# Mutating a minibinder against a bacterial VOC domain-containing protein

The target is a bacterial VOC domain-containing protein: MAELKHLNITVKDTAATAEMLCDLFGWKIRWEGASIFDGHSVHVGSPTTYLALYSPPTDTDTAAESYHRRAGLNHVGITVDDLDATEAKVKGHGYVPNSHQNYEPGRRFYFDDENGIEFEVVSYS

The starting binder is: RRMTREELIESTLRTMAEIVAQYRASGGADPAEADSQEEEFSFALRLLEKLLAVPPDADVDKLRQ

The predicted pose of the binder on its target:
């Protein structure tokens, strides 16, 4: 059965975004180092599924709106065990949880990070 | 400033060499780390192959898009 293995996404600061993801989701740094175009990459996630965070050596633009762009990234969905504990950590990083929904299946909320990445955090517990 | 094809080839080869050096230093014991190292090496290799397939004076900035 095919599975989603990773996504590669541009961020402003690979270390800062990776640290946030490790704290929020219990993920680990799989690898970090040099990447193409004189950039830097951090791979963060689980043993089997991860985000490849990429940053070029030059400044980057914040993500433009995506819902009217083909190939746009609208959100990243993450399953967690304890939604309320994760939400407290999200607030602790200075992000603003929103769009809380509690209907089958599961409970969820969304937040945007400083890159403009929208995360959908969901618990089925 | 735009990079020439030759400058980008050099940069890509340097990146590949750094990944190999990092792999040798780590010893490759962690499967998740090794998978990620292989992915990044393959990523750089694919860029190198694209660069070798275009003329010396091609506008390689398009490969960033």
């Amino acid at each position: 059965m095919a599975e989603l293995k990773h996504l590669n996404i541009t961020v402003k600061d690979t270390a800062a975004t990776a640290e946030m993801l490790c704290d929020l989701f219990g993920w680990k740094i799989r690898w970090e180092g040099a990447s193409i175009f004189d950039g830097h990459s951090v791979h963060v996630g689980s043993p089997t599924t991860y985000l490849a965070l990429y940053s070029p050596p030059t400044d980057t633009d914040t993500a433009a709106e995506s819902y009217h762009r083909r190939a746009g990234l609208n959100h990243v969905g993450i399953t967690v065990d304890d939604l309320d504990a994760t939400e407290a950590k999200v607030k602790g990083h200075g992000y603003v949880p929103n769009s809380h929904q509690n209907y089958e299946p599961g409970r969820r909320f969304y937040f945007d990070d400083e890159n403009g990445i929208e995360f959908e955090v969901v618990s089925y517990s | 400033r735009r990079m020439t094809r030759e400058e980008l080839i050099e940069s890509t080869l340097r990146t590949m060499a750094e990944i190999v050096a990092q792999y040798r230093a780590s010893g490759g014991a962690d499967p998740a780390e090794a998978d990620s190292q292989e992915e990044e090496f393959s990523f750089a290799l694919r860029l190198l192959e694209k660069l070798l397939a275009v003329p010396p004076d091609a506008d390689v900035d398009k490969l960033r898009q």

However plausible they seem, all structures and binding effects here are computed predictions, not measurements.

1. Binder residues E33 and Q37 both rest against target W31. What do the mutations E33L and Q37E do? The result scores below the starting binder, which remains the working design. Both new residues still touch W31, but binder E18 and A32 lose packing contacts, so the helices may sit less snugly.

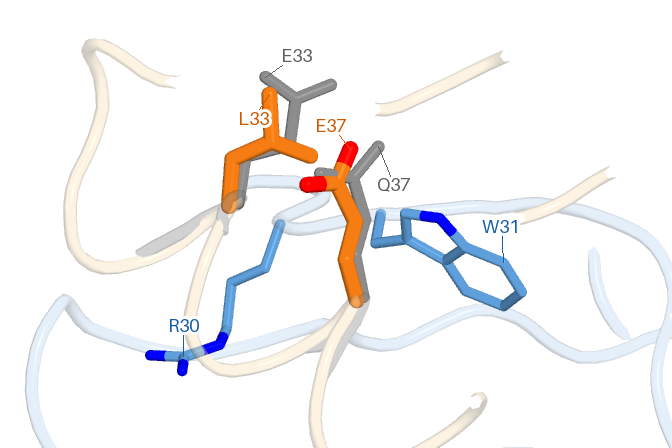
E33L and Q37E beside target R30 and W31, with old side chains gray, new ones orange and target residues blue. Throughout, dashed lines are the polar contacts of just the one model drawn; the text follows the consensus of the predictions, so the two can differ.

2. R14, in the binder's first helix, forms a salt bridge with target D38, while Q37 meets target W31. How do R14F and Q37K fare? They score far below the working design. K37 keeps its contact, but F14 finds no steady partner and the first helix loses other packing. The missing charge pair is a possible cause.

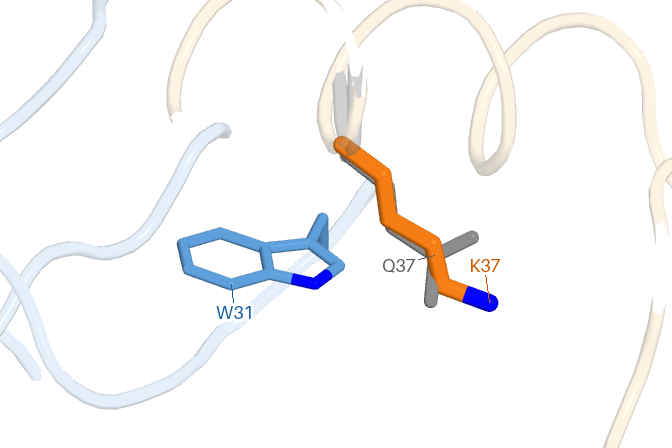
Q37K beside target W31.

3. Binder L8 touches target F37, and S36 lies against target W31 while hydrogen-bonding to R30 and H43. What follows from L8V and S36D? This pair scores below the working design. V8 still reaches F37, and D36 gains a salt bridge to R30. However, binder A32 and D35 lose R30, suggesting that the new carboxylate competes for it.

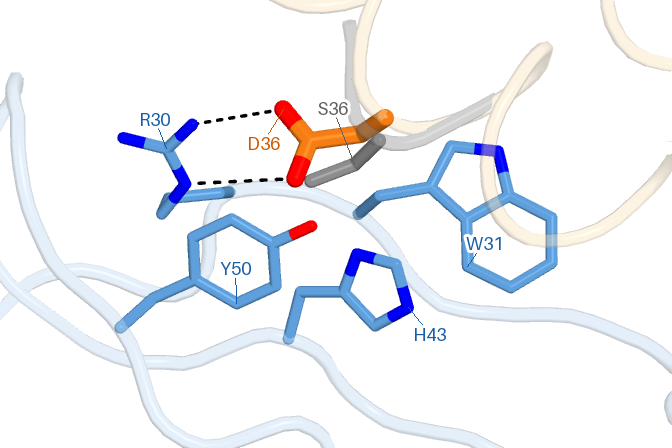
S36D among target R30, W31, H43 and Y50.

4. Binder F43 leans on target I36, and R64 on target F37. What about F43H with R64M? The variant scores about level with the working design and is not kept. Both contacts survive, so neither seems to demand its original side chain.

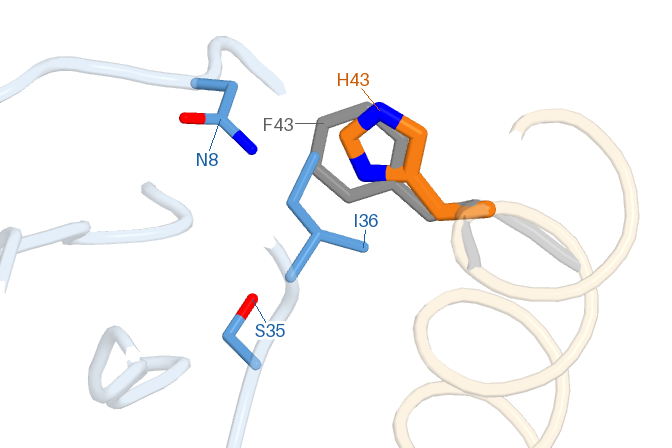
F43H near target N8, S35 and I36.

5. Binder A32 contacts target R30, while E40 touches target W31 and hydrogen-bonds to S35, S41 and H43. Where do A32G and E40V land? They score far below the working design. G32 only grazes R30, and V40 retains just W31. Valine's side chain cannot hydrogen-bond, a likely cost, though glycine may also loosen the second helix.

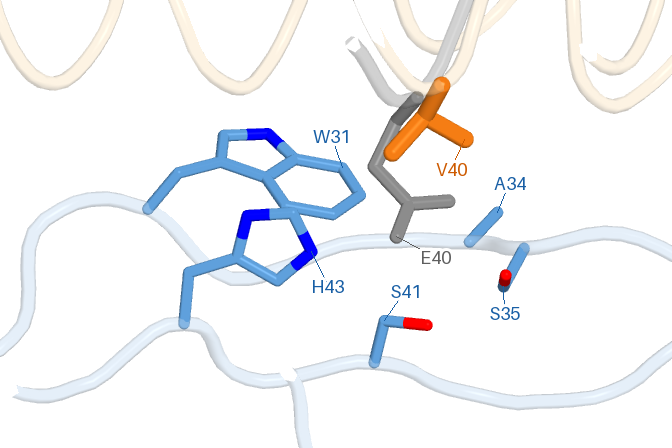
E40V among target W31, S35, S41 and H43.

6. Binder S11 hydrogen-bonds to target D38, and D35 forms salt bridges with target K5 and R30. What happens with S11G and D35N? The score falls far below that of the working design. G11 hardly reaches D38, and neutral N35 keeps only a hydrogen bond to R30. Either loss of polar contact could be responsible.

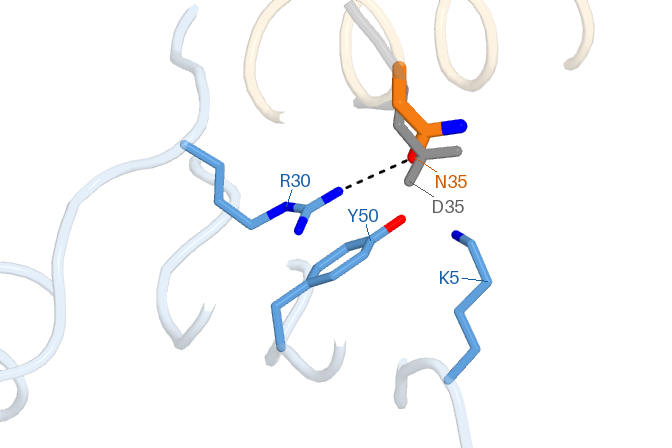
D35N near target K5, R30 and Y50.

7. Binder Q37 lies against target W31, and R64, in the third helix, against target F37. Do Q37E and R64L matter? The score scarcely moves, and the working design stays. L64 preserves its contact and E37 adds a hydrogen bond to W31, perhaps offset by binder E33 leaving that ring.

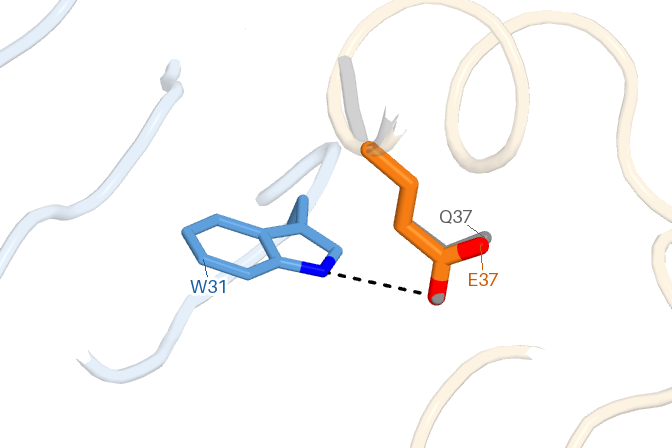
Q37E beside target W31.

8. Binder E33 touches target W31, and E39 sits against target H6 and H43. How do E33L and E39D compare? They score about even with the working design and are set aside. L33 holds W31, while the shorter D39 keeps H6 and gains a salt bridge to target K5 and a hydrogen bond to Y50. Lost packing along the first helix may cancel those gains.

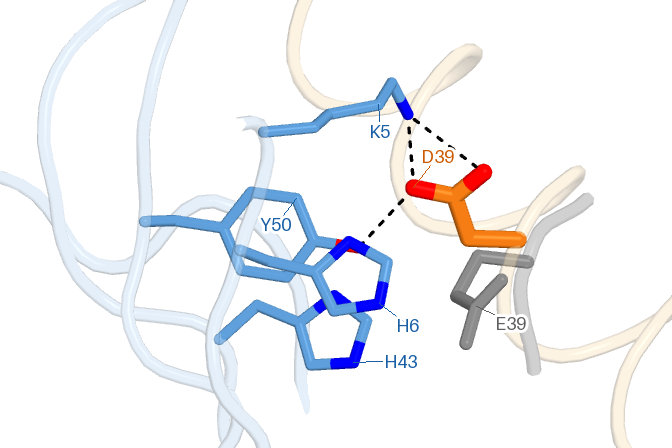
E39D among target K5, H6, H43 and Y50.

9. Binder F43 rests on target I36, which A44 only brushes. What comes of F43V and A44N? There is no real change in score, so neither is carried forward. Both new residues pack against I36, possibly compensating for contacts lost by binder T15, E18 and Q22.

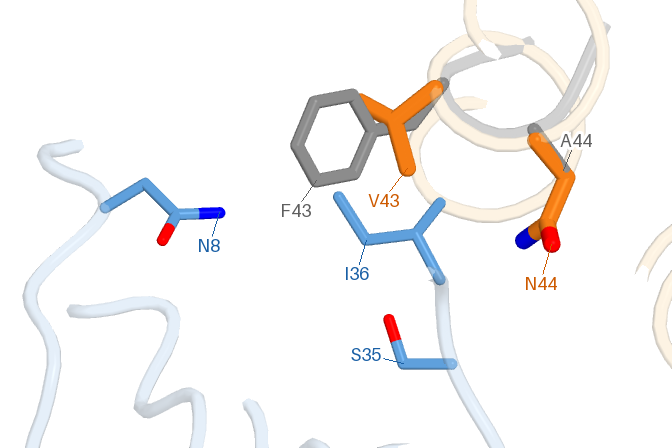
F43V and A44N near target N8, S35 and I36.

10. Binder A32 meets target R30 through packing and a backbone hydrogen bond, and F43 touches target I36. What do A32V and F43L bring? The variant scores above the working design and replaces it. V32 loses the hydrogen bond but touches both R30 and target P47, while L43 only skims target N8 and I36. Valine's extra nonpolar bulk may explain the gain, though neither mutation is tested alone.

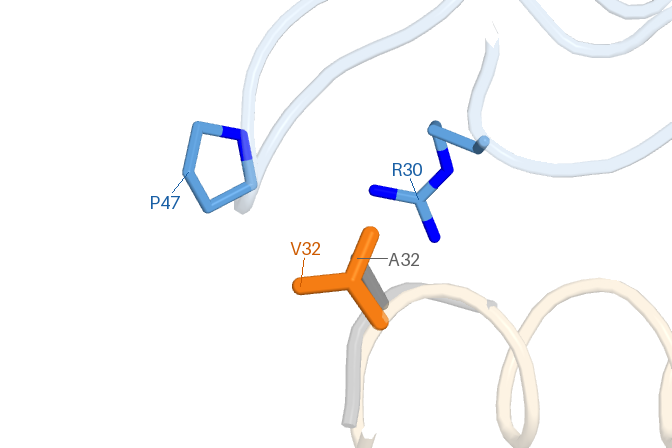
A32V beside target R30 and P47.

11. Binder S36 hydrogen-bonds to target R30 and H43, and L43 lightly touches target N8 and I36. What if S36D accompanies the reversal L43F? Together they score far below the working design. F43 regains I36 and D36 pairs with R30, but binder V32 loses target R30 and P47. Aspartate again appears to disturb its neighbours' contacts.

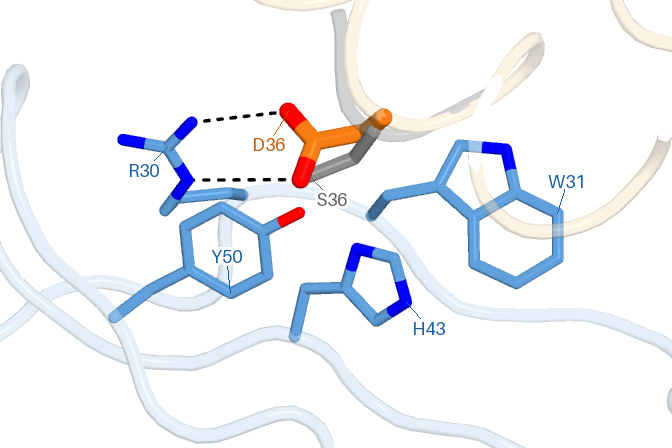
S36D with target R30, W31, H43 and Y50.

12. Binder Q22 hydrogen-bonds to the backbone of target E32, and L47 spans target I36 and F37. How does shortening both, with Q22N and L47A, turn out? It scores below the working design. N22 has no stable contact and A47 keeps only F37, so reach probably matters at one or both positions.

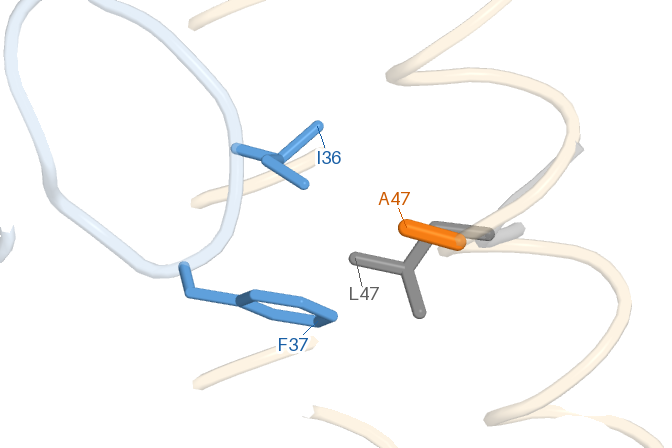
L47A beside target I36 and F37.

13. Binder S36 and E40 both touch target W31 and hydrogen-bond to H43, among other partners. What is the effect of S36G with E40A? The design scores far below the working one, and the prediction cannot place it reliably on the target. The two polar side chains may jointly anchor the second helix.

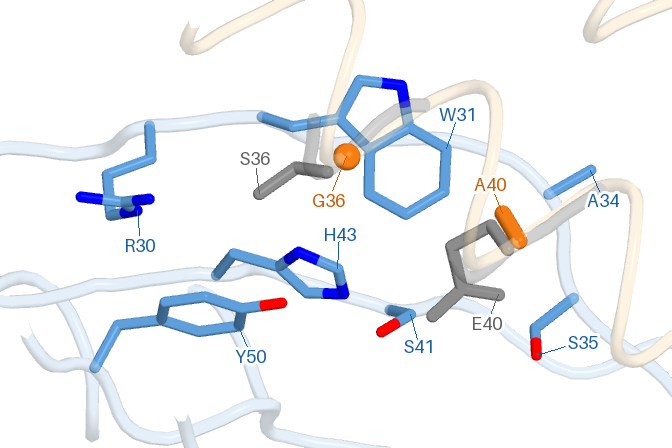
S36G and E40A with target R30, W31, S35, S41 and H43.

14. Binder S36 sits among target R30, W31 and H43, and R64 touches target F37. Where do S36D and R64L leave the score? It ends up far below that of the working design. L64 keeps F37 and D36 bridges to R30, while binder V32 and E33 lose their packing. Since R64L is tolerated in step 7, S36D is the likelier cause.

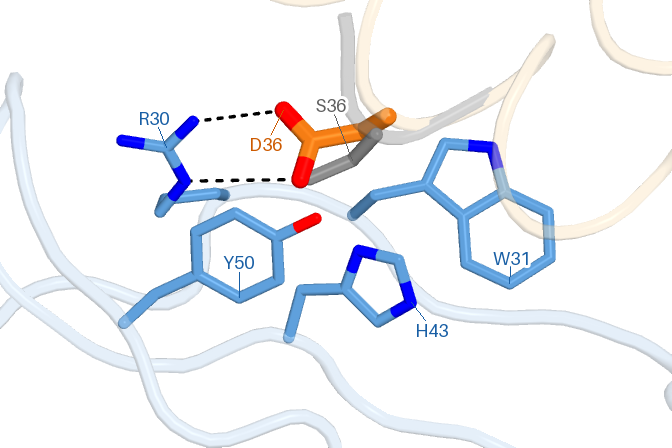
S36D near target R30, W31, H43 and Y50.

15. Binder E18 grazes target A34, while E39 touches target H6 and H43 and hydrogen-bonds to the former. What do E18S and E39D yield? Scoring above the working design, this variant takes its place. S18 remains marginal, and D39 switches to a salt bridge with target K5 and a hydrogen bond with Y50, although binder E40 loses its bond to target S41. E39D makes the same new bonds without a gain in step 8, so the partner mutation or the surrounding sequence probably matters.

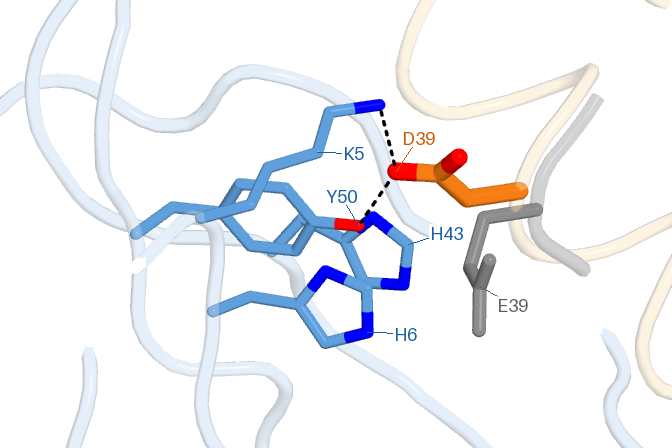
E39D with target K5, H6, H43 and Y50.

16. Binder R24 and E38 make no lasting contact with the target. Does swapping their charges, through R24E and E38R, have an effect? The score is essentially unchanged, and the working design stands. Neither new residue engages the target, which probably explains why.

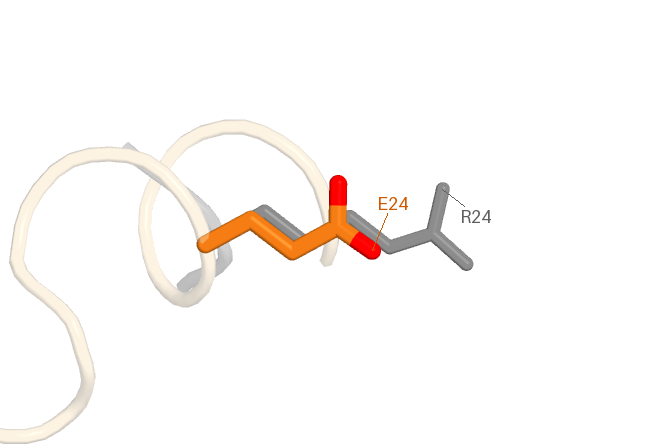
R24E, with no target residue close enough to draw.

17. Binder E33 lies on target W31, and L47 on target I36 and F37. How do E33T and L47Q perform? They score below the working design and are dropped. T33 trades W31 for a hydrogen bond to the backbone of target R30, while Q47 keeps both neighbours. The cost may lie in lost ring packing, or in placing a polar amide against a hydrophobic patch.

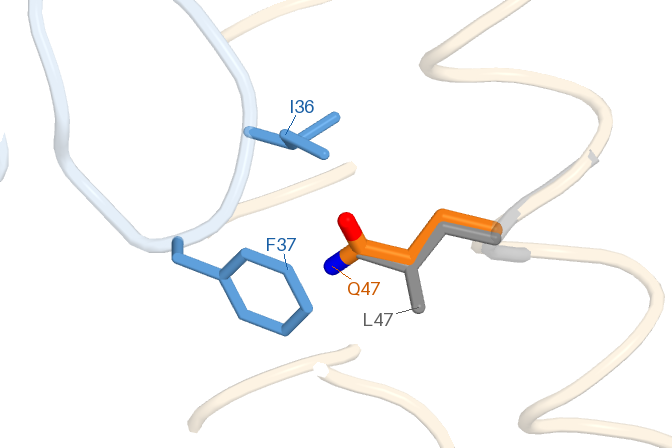
L47Q beside target I36 and F37.

The best design comes from step 15, carries E18S, A32V, E39D and F43L, and scores far above the start in predicted binding: RRMTREELIESTLRTMASIVAQYRASGGADPVEADSQEDEFSLALRLLEKLLAVPPDADVDKLRQ

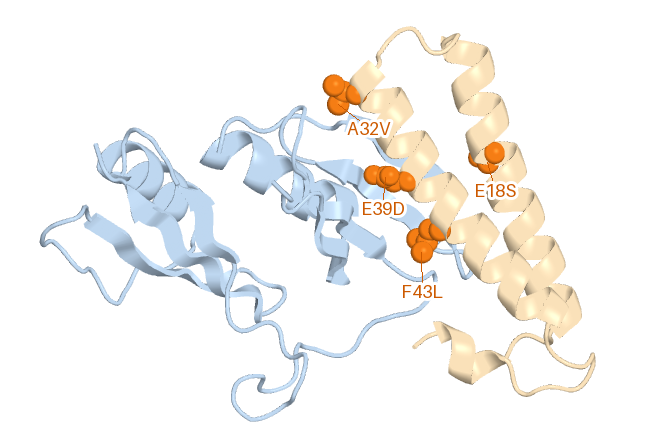
The final complex, with the target pale blue, the binder pale orange and side chains that differ from the start as orange spheres.

The predictions favor an interface centred on the binder's second helix. A small, neutral S36 and a long, acidic E40 pack against target W31 and H43 and supply hydrogen bonds to target R30, S35 and H43. Nearby, acidic binder residues meet positive charges: D35 pairs with target K5 and R30, and D39 pairs with K5 while hydrogen-bonding to target Y50.

Around this centre, the favored binder places nonpolar V32 against target R30 and P47, E33 along target W31, and hydrophobic L47 across target I36 and F37. Its first helix adds hydrogen bonds from polar S11, T15 and Q22. Binder positions 43 and 64 accept varied side chains, and 24 and 38 tolerate a charge swap.

The predictions disfavor aspartate at binder position 36, despite its added salt bridge. Judging from paired mutations, they also argue against stripping the polar groups from 11, 36 and 40, removing the charge at 14 or 35, shortening 22, or making 47 small or polar.